Interviewer: The target is a MoaD/ThiS family protein from Nitrososphaerota: MMAVHEDSMIKVSVDYVALIADLMSKHREIIELPRGSSVKDLINKLVARSNGLKDILQEIGVIVIVNGLSSKSNKVLNDGDKVVLLPPASGG

The starting antibody Fv is: VH: EVQLVESGGGVVQPGRSLRLSCAASGFALSTSAMHWVRQAPGRGLEWVAVIEVNPDDKHYVDSVKGRFTISRDNSKNTLYLQMNSLRAEDTAVYFCASMDFEDGKLYEYWGQGTLVTVSS VL: DIQMTQSPSSLSASVGDRVTITCRASQSINYNLNWYQQKPGKAPNLLIFAASYLQSGVPSRFSGSGSGTEFTLTISSLQPEDFAAYYCLQDGEDSHTFGQGTRLEIK

Co-folded model of the target and the binder:
Amino acid sequence: MMAVHEDSMIKVSVDYVALIADLMSKHREIIELPRGSSVKDLINKLVARSNGLKDILQEIGVIVIVNGLSSKSNKVLNDGDKVVLLPPASGG
Amino acid sequence: EVQLVESGGGVVQPGRSLRLSCAASGFALSTSAMHWVRQAPGRGLEWVAVIEVNPDDKHYVDSVKGRFTISRDNSKNTLYLQMNSLRAEDTAVYFCASMDFEDGKLYEYWGQGTLVTVSS
Amino acid sequence: DIQMTQSPSSLSASVGDRVTITCRASQSINYNLNWYQQKPGKAPNLLIFAASYLQSGVPSRFSGSGSGTEFTLTISSLQPEDFAAYYCLQDGEDSHTFGQGTRLEIK
Repeated sequence: MMAVHEDSMIKVSVDYVALIADLMSKHREIIELPRGSSVKDLINKLVARSNGLKDILQEIGVIVIVNGLSSKSNKVLNDGDKVVLLPPASGG
Repeated sequence: EVQLVESGGGVVQPGRSLRLSCAASGFALSTSAMHWVRQAPGRGLEWVAVIEVNPDDKHYVDSVKGRFTISRDNSKNTLYLQMNSLRAEDTAVYFCASMDFEDGKLYEYWGQGTLVTVSS
Repeated sequence: DIQMTQSPSSLSASVGDRVTITCRASQSINYNLNWYQQKPGKAPNLLIFAASYLQSGVPSRFSGSGSGTEFTLTISSLQPEDFAAYYCLQDGEDSHTFGQGTRLEIK
């Protein structure tokens, strides 16, 4: 039983940057997801925990970086991935 | 101090093979996406390949698919590009590069490049 | 693969000028666009990531904007050290694509 659960789940670290850190009341956390989960699945899990993040996503969006690469919403996440959430910046 | 140092370039005939190495120091390359980027003399940059933190996640530009293989050896902290069936259009300076996001900052590192010349 | 069309291909400008370089993607890449500077004989240097985030150590005269399919790099007041080639890079899909590059020359 325990080995099946370990094989079925992944752990990713999520860094929250700027106003997103304020909304989540932390700078980093470990999130557990089913194996095969995407960036979209991660965002949906986080939005369920934060109305502030849901609002920002709807109003301006959120930029997702995975292991130093900008990523698309359907990118499949792997165990040990480092994810960063950034708000879109105002143009300079 | 982070460094990336490419080696293994040289002059080879079309159809031959060559393996490039990129030795990393100052960080573990297993924790970053690692890239090969090339630049033909007098030309622009062309992205060639990436190996992600999961080494099974590898992607290539169409022109090298089936001929080039990106890989790494974590015990030697070294990235490789195996280049088979070389063509004249593969002539370029080959750079390795990494990106890592740590403590709210993006770190990007590049080597200085190694020249591959494919000519008869 | 997503195609990146960069313009202009070359540009001459004077110190103090405002310079604008544009990249257009063949399909939406959201904010997944980076800008690089390359000086002769050197490796590229990241200027801007995620369309508009300034890389640490890059002067504030550099800025990026855009999303979706159209992106702009701006140098607000050109300095002599900005003479270089500039490239956009999309990383919104598994295979990445550079623009053709812009060679910036100082008059």

All structures and binding outcomes here are computed predictions, not measurements.

Take VH D100E with VL D91N/D94N, numbering each chain sequentially and leaving target residues without a chain label. VH D100 pairs with K82, VL D91 rests on S70, and VL D94 grazes K72. What happens to engagement?

Designer: Probably weaker engagement, so the starting design remains the parent. No reliable binding arrangement emerges, leaving no contacts to explain why.

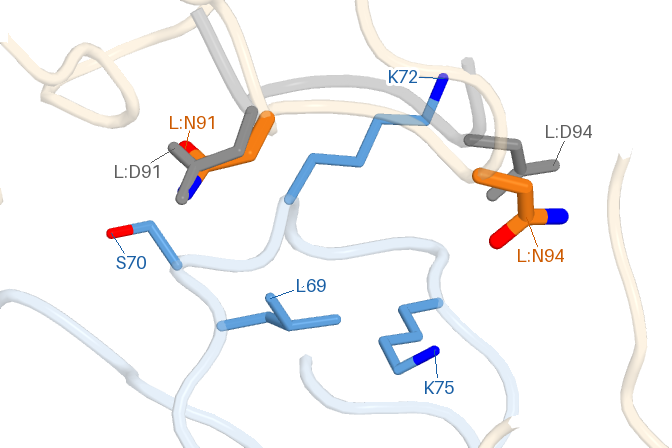
VL D91N/D94N near L69, S70, K72 and K75, with old side chains gray, new ones orange and target residues blue. Dashes in these pictures mark polar contacts in a single prediction; the text goes by what most predictions agree on, which may be fewer bonds.

Interviewer: VH M99T with VL D91N changes residues lying against G68 and S70, respectively. Which way does binding move?

Designer: Sharply upward in the prediction, and this candidate becomes the parent. Both new residues make only faint contact. VL Y31 gains a hydrogen bond to I60's backbone, while VH F101 leaves V17. Shortening the methionine may let the surfaces settle together, though neither mutation is isolated.

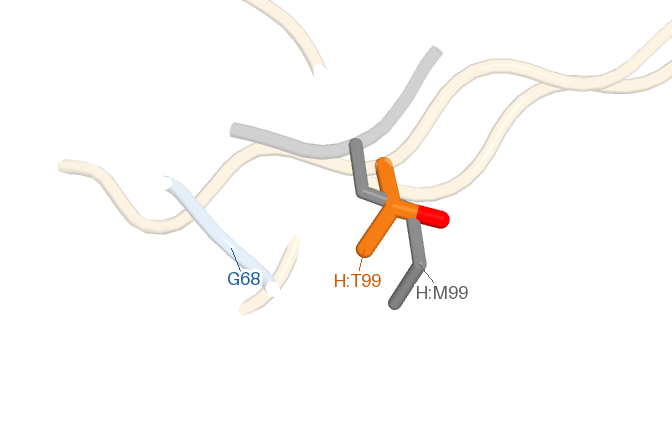
VH M99T beside G68.

Interviewer: Summarise VH F101W/Y107K with VL N32G. VH F101 touches I65, V84 and L86, VH Y107 has no lasting contact, and VL N32 hydrogen-bonds to S70.

Designer: Enhanced predicted binding, making this the parent. The tryptophan keeps V84 and a backbone hydrogen bond to K82, and adds a hydrogen bond to D15. Its ring NH, absent from phenylalanine, plausibly suits that acid. The lysine stays free and the glycine skims S70. VH L106 meets G68 and VL F49 meets I65, while VH E102 loses its K82 salt bridge.

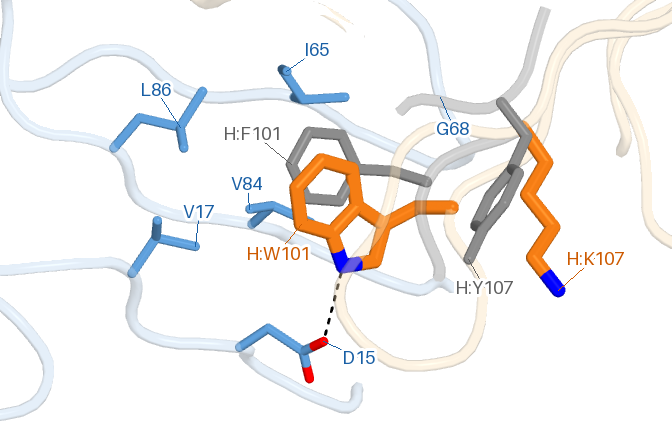
VH F101W/Y107K with D15, V17, I65, G68, V84 and L86.

Interviewer: Does VH A33S with VL Y31I push affinity up or down? The alanine sits against L69, the tyrosine against I63 and P88.

Designer: Far down, as modelled. The serine hydrogen-bonds to N67's backbone, but the isoleucine misses P88. VH E52 loses L69 and K75, and VH W101 its D15 bond, losses that probably outweigh the new hydrogen bonds.

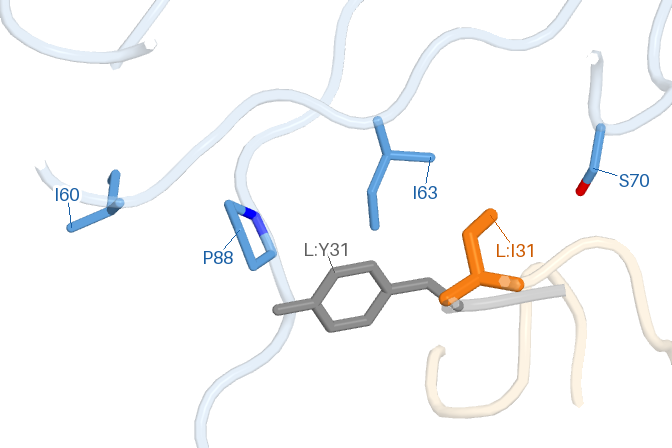
VL Y31I with I60, I63, S70 and P88.

Interviewer: Predict engagement for VH E52I/N54L/L106I. The glutamate touches L69 and pairs with K75, the asparagine brushes N78, and the leucine covers G68.

Designer: Probably much weaker. All three replacements pack against the target, but the K75 salt bridge goes, as does VH W101's backbone bond to K82. Nonpolar contact seems a poor substitute.

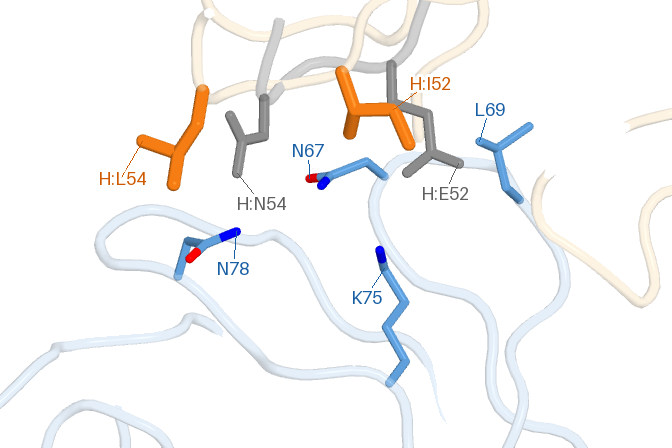
VH E52I/N54L with N67, L69, K75 and N78.

Interviewer: Which direction for VH D100F/K105E/L106F? The aspartate pairs with K82, the lysine has no stable partner, and the leucine lies on G68.

Designer: Upward: predicted binding improves despite losing the salt bridge, and this becomes the parent. VH F106 covers G68, VH F100 grazes it, and VH E105 stays free. VH T99 now hydrogen-bonds to G68's backbone, and VH V50 reaches L69. A flat ring may suit the backbone that glycine leaves exposed.

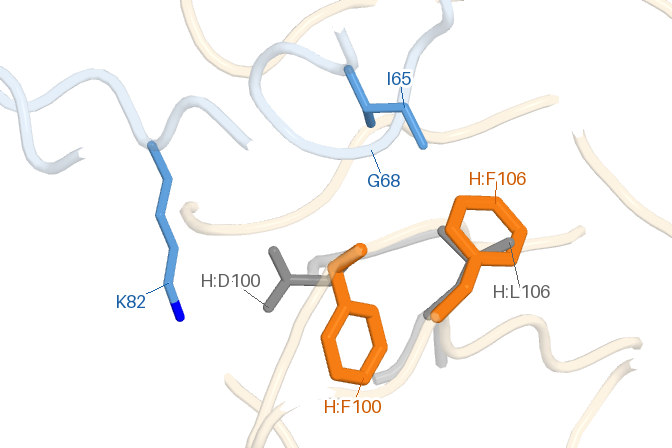
VH D100F/L106F with I65, G68 and K82.

Interviewer: Sum up VH H35Y/V53I. The histidine just reaches L69, and the valine rests on N67.

Designer: Greatly reduced predicted binding. The tyrosine finds no steady partner, while the isoleucine extends to K82. VH V50 loses L69 and VH W101 its K82 bond, suggesting that added bulk displaces neighbours.

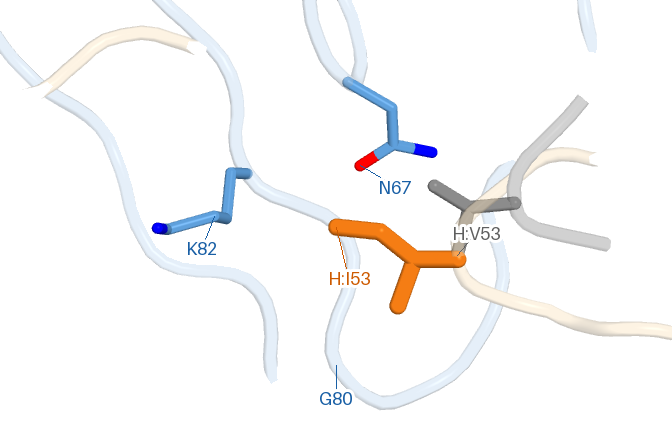
VH V53I with N67, G80 and K82.

Interviewer: Up or down for VH A33S with VL F49W? The alanine contacts L69, and the framework phenylalanine skims I65 and L86.

Designer: Down, the prediction says. The tryptophan packs more fully on both residues and the serine adds a bond to N67's backbone, yet VH V50 leaves L69. These contacts don't clearly explain the decline.

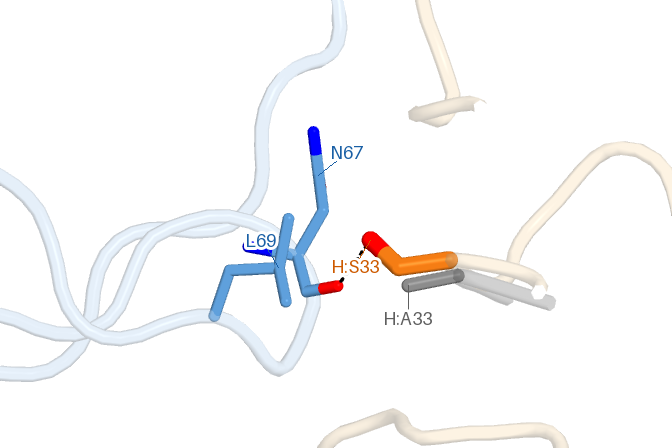
VH A33S with N67 and L69.

Interviewer: What do you expect from VH F100Y/W101F? The phenylalanine grazes G68; the tryptophan bonds to D15 and K82 and covers V17, V84 and L86.

Designer: Probably much weaker engagement. The tyrosine still only grazes G68. VH F101 touches D15 and V84 but makes neither hydrogen bond, the likelier cause.

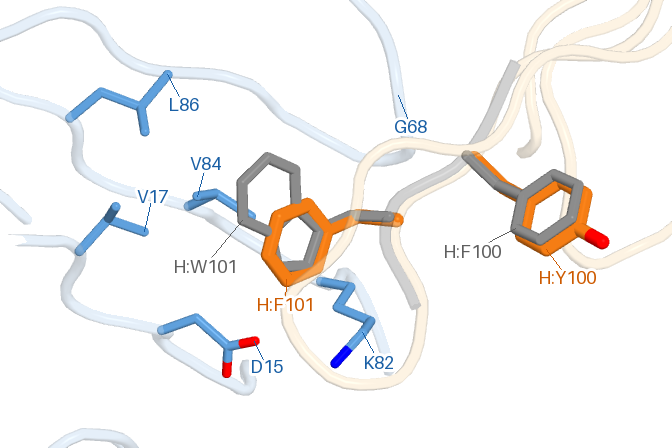
VH F100Y/W101F with D15, V17, G68, K82, V84 and L86.

Interviewer: Give the direction for VH F100L/F106Y with VL A50L. Both phenylalanines border G68, and the alanine meets I63.

Designer: Downward: modelled binding deteriorates. VL L50 adds I65 and L86, but both VH replacements merely skim G68, and VH V50 loses L69. Loosening the hold on that loop may cost more than the new packing returns.

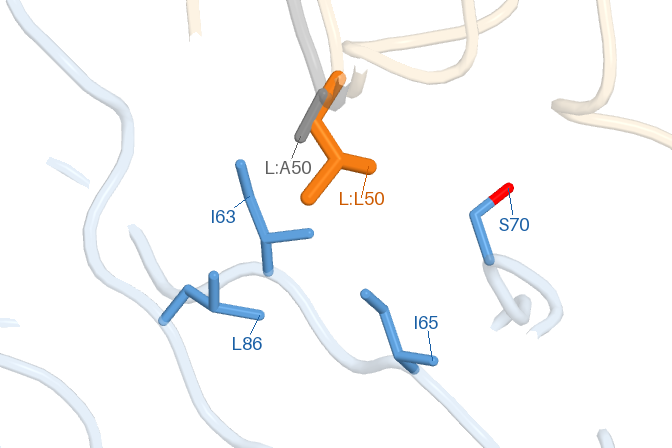
VL A50L with I63, I65, S70 and L86.

Interviewer: Summarise VH E52R/W101F with VL H96Y. The glutamate pairs with K75, the tryptophan bonds to D15, and the histidine brushes L69.

Designer: Greatly reduced predicted binding, in a different orientation. The arginine and tyrosine engage D22, while the phenylalanine lands on I56, E59 and I60. A positive charge facing K75 plausibly disfavors the original arrangement.

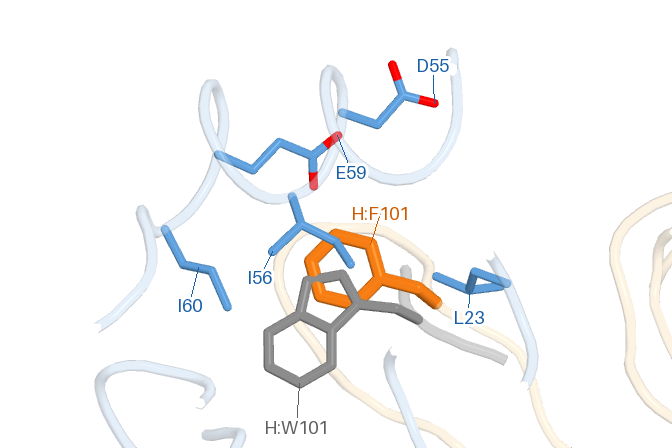
VH W101F with L23, D55, I56, E59 and I60, the parent overlaid on the new pose.

Interviewer: Does VH W101R/F106H with VL N91T raise or lower affinity? The tryptophan spans D15, V17, V84 and L86, the phenylalanine covers G68, and the asparagine grazes S70.

Designer: It is predicted to lower it steeply. No dependable complex emerges, so I can only infer that a charge complementing D15 cannot replace aromatic packing.

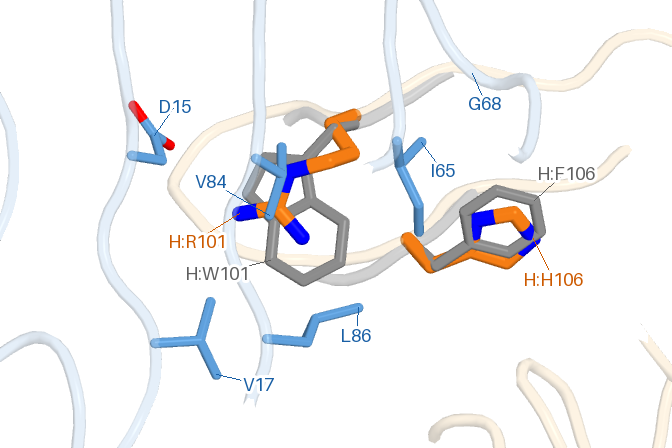
VH W101R/F106H overlaid on the parent's pose, with D15, V17, I65, G68, V84 and L86.

Interviewer: Predict the consequence of VH N54D/T99A/W101F. The asparagine brushes N78; the threonine and tryptophan hydrogen-bond to G68's backbone and D15, respectively.

Designer: Probably far weaker engagement. The aspartate settles against N78 and the phenylalanine keeps some packing, but both hydrogen bonds vanish, and VH A33 and VH V50 leave L69. Those losses likely add up.

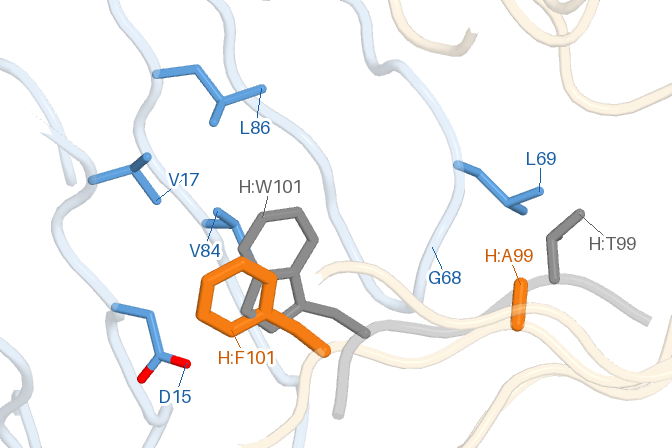
VH T99A/W101F with D15, V17, G68, L69, V84 and L86.

Interviewer: Which way for VH E52V/V53L with VL G32P? The glutamate engages L69 and K75, the valine meets N67, and the glycine skims S70.

Designer: Steeply downward, as computed. The replacements rest on L69, N67 and S70, but the K75 salt bridge disappears and VL A50 leaves I63. The missing charge pair is again a likely contributor.

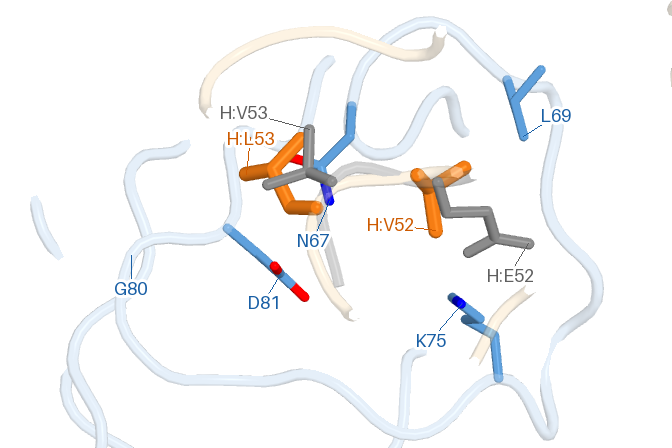
VH E52V/V53L with N67, L69, K75, G80 and D81.

Interviewer: Sum up VH V50G/V53I/T99I. The valines touch L69 and N67, and the threonine bonds to G68's backbone.

Designer: Much reduced binding is expected. VH I53 spreads to G80 and K82, but the glycine cannot reach L69, and VH I99 meets G68 without a hydroxyl. VH W101 also loses its K82 bond. New contacts elsewhere apparently don't compensate.

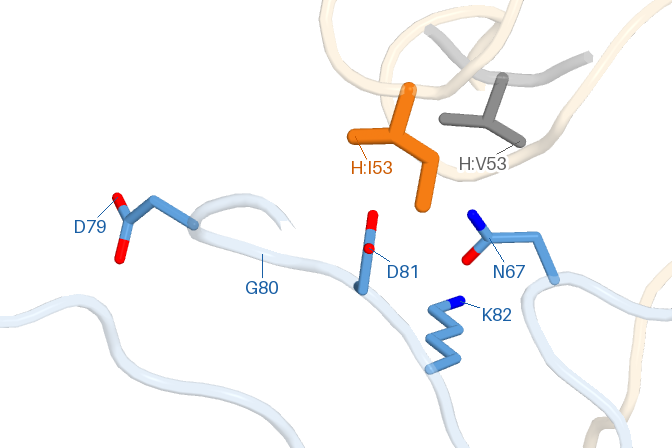
VH V53I with N67, D79, G80, D81 and K82.

Interviewer: Is affinity up or down with VH D57E/F100R and VL G92E? The aspartate pairs with K75, while the phenylalanine and glycine lightly touch G68 and K72.

Designer: Neither, it seems: the prediction is about level, and the parent stays. VL E92 packs against K72, VH E57 only brushes K75, and VH R100 grazes G68. Gain and loss may cancel.

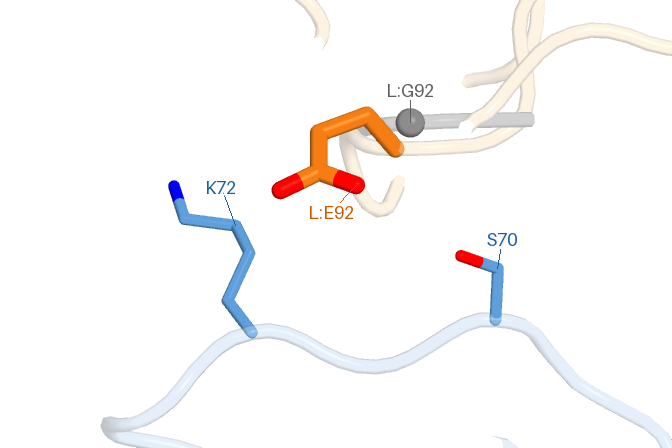
VL G92E with S70 and K72.

Interviewer: Which candidate is best overall?

Designer: The one carrying VH M99T/D100F/F101W/K105E/L106F/Y107K and VL N32G/D91N, with a confidently modelled interface and far better predicted binding than the start: VH: EVQLVESGGGVVQPGRSLRLSCAASGFALSTSAMHWVRQAPGRGLEWVAVIEVNPDDKHYVDSVKGRFTISRDNSKNTLYLQMNSLRAEDTAVYFCASTFWEDGEFKEYWGQGTLVTVSS VL: DIQMTQSPSSLSASVGDRVTITCRASQSINYGLNWYQQKPGKAPNLLIFAASYLQSGVPSRFSGSGSGTEFTLTISSLQPEDFAAYYCLQNGEDSHTFGQGTRLEIK

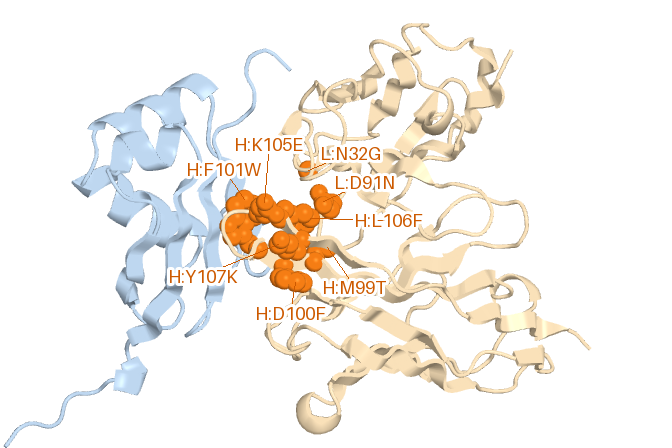
The final complex, with the target pale blue, the binder pale orange and changed side chains as orange spheres.

Interviewer: What does this target want from a binder?

Designer: Mutations come in groups, so individual roles are inferred. The predictions favor tryptophan at VH 101, covering V17, V84 and L86 while hydrogen-bonding to D15 and, through its backbone, K82. At G68, they favor the small hydroxyl-bearing VH T99 and the flat ring of VH F106. Compact nonpolar residues suit the rest of that loop: VH A33 and VH V50 on L69, and VH V53 on N67.

Acids meet the lysines, with VH E52 and VH D57 at K75 and VL E93 at K72. VL Y31 and the small VL A50 cover I63, while VL Y53 lies on L86 and bonds to P87's backbone. VH 100 seems more permissive.

The predictions disfavor replacing the tryptophan, removing the charge at VH 52, enlarging VH 53, putting serine at VH 33, or trading the hydrogen bonds to D15 and G68 for packing alone.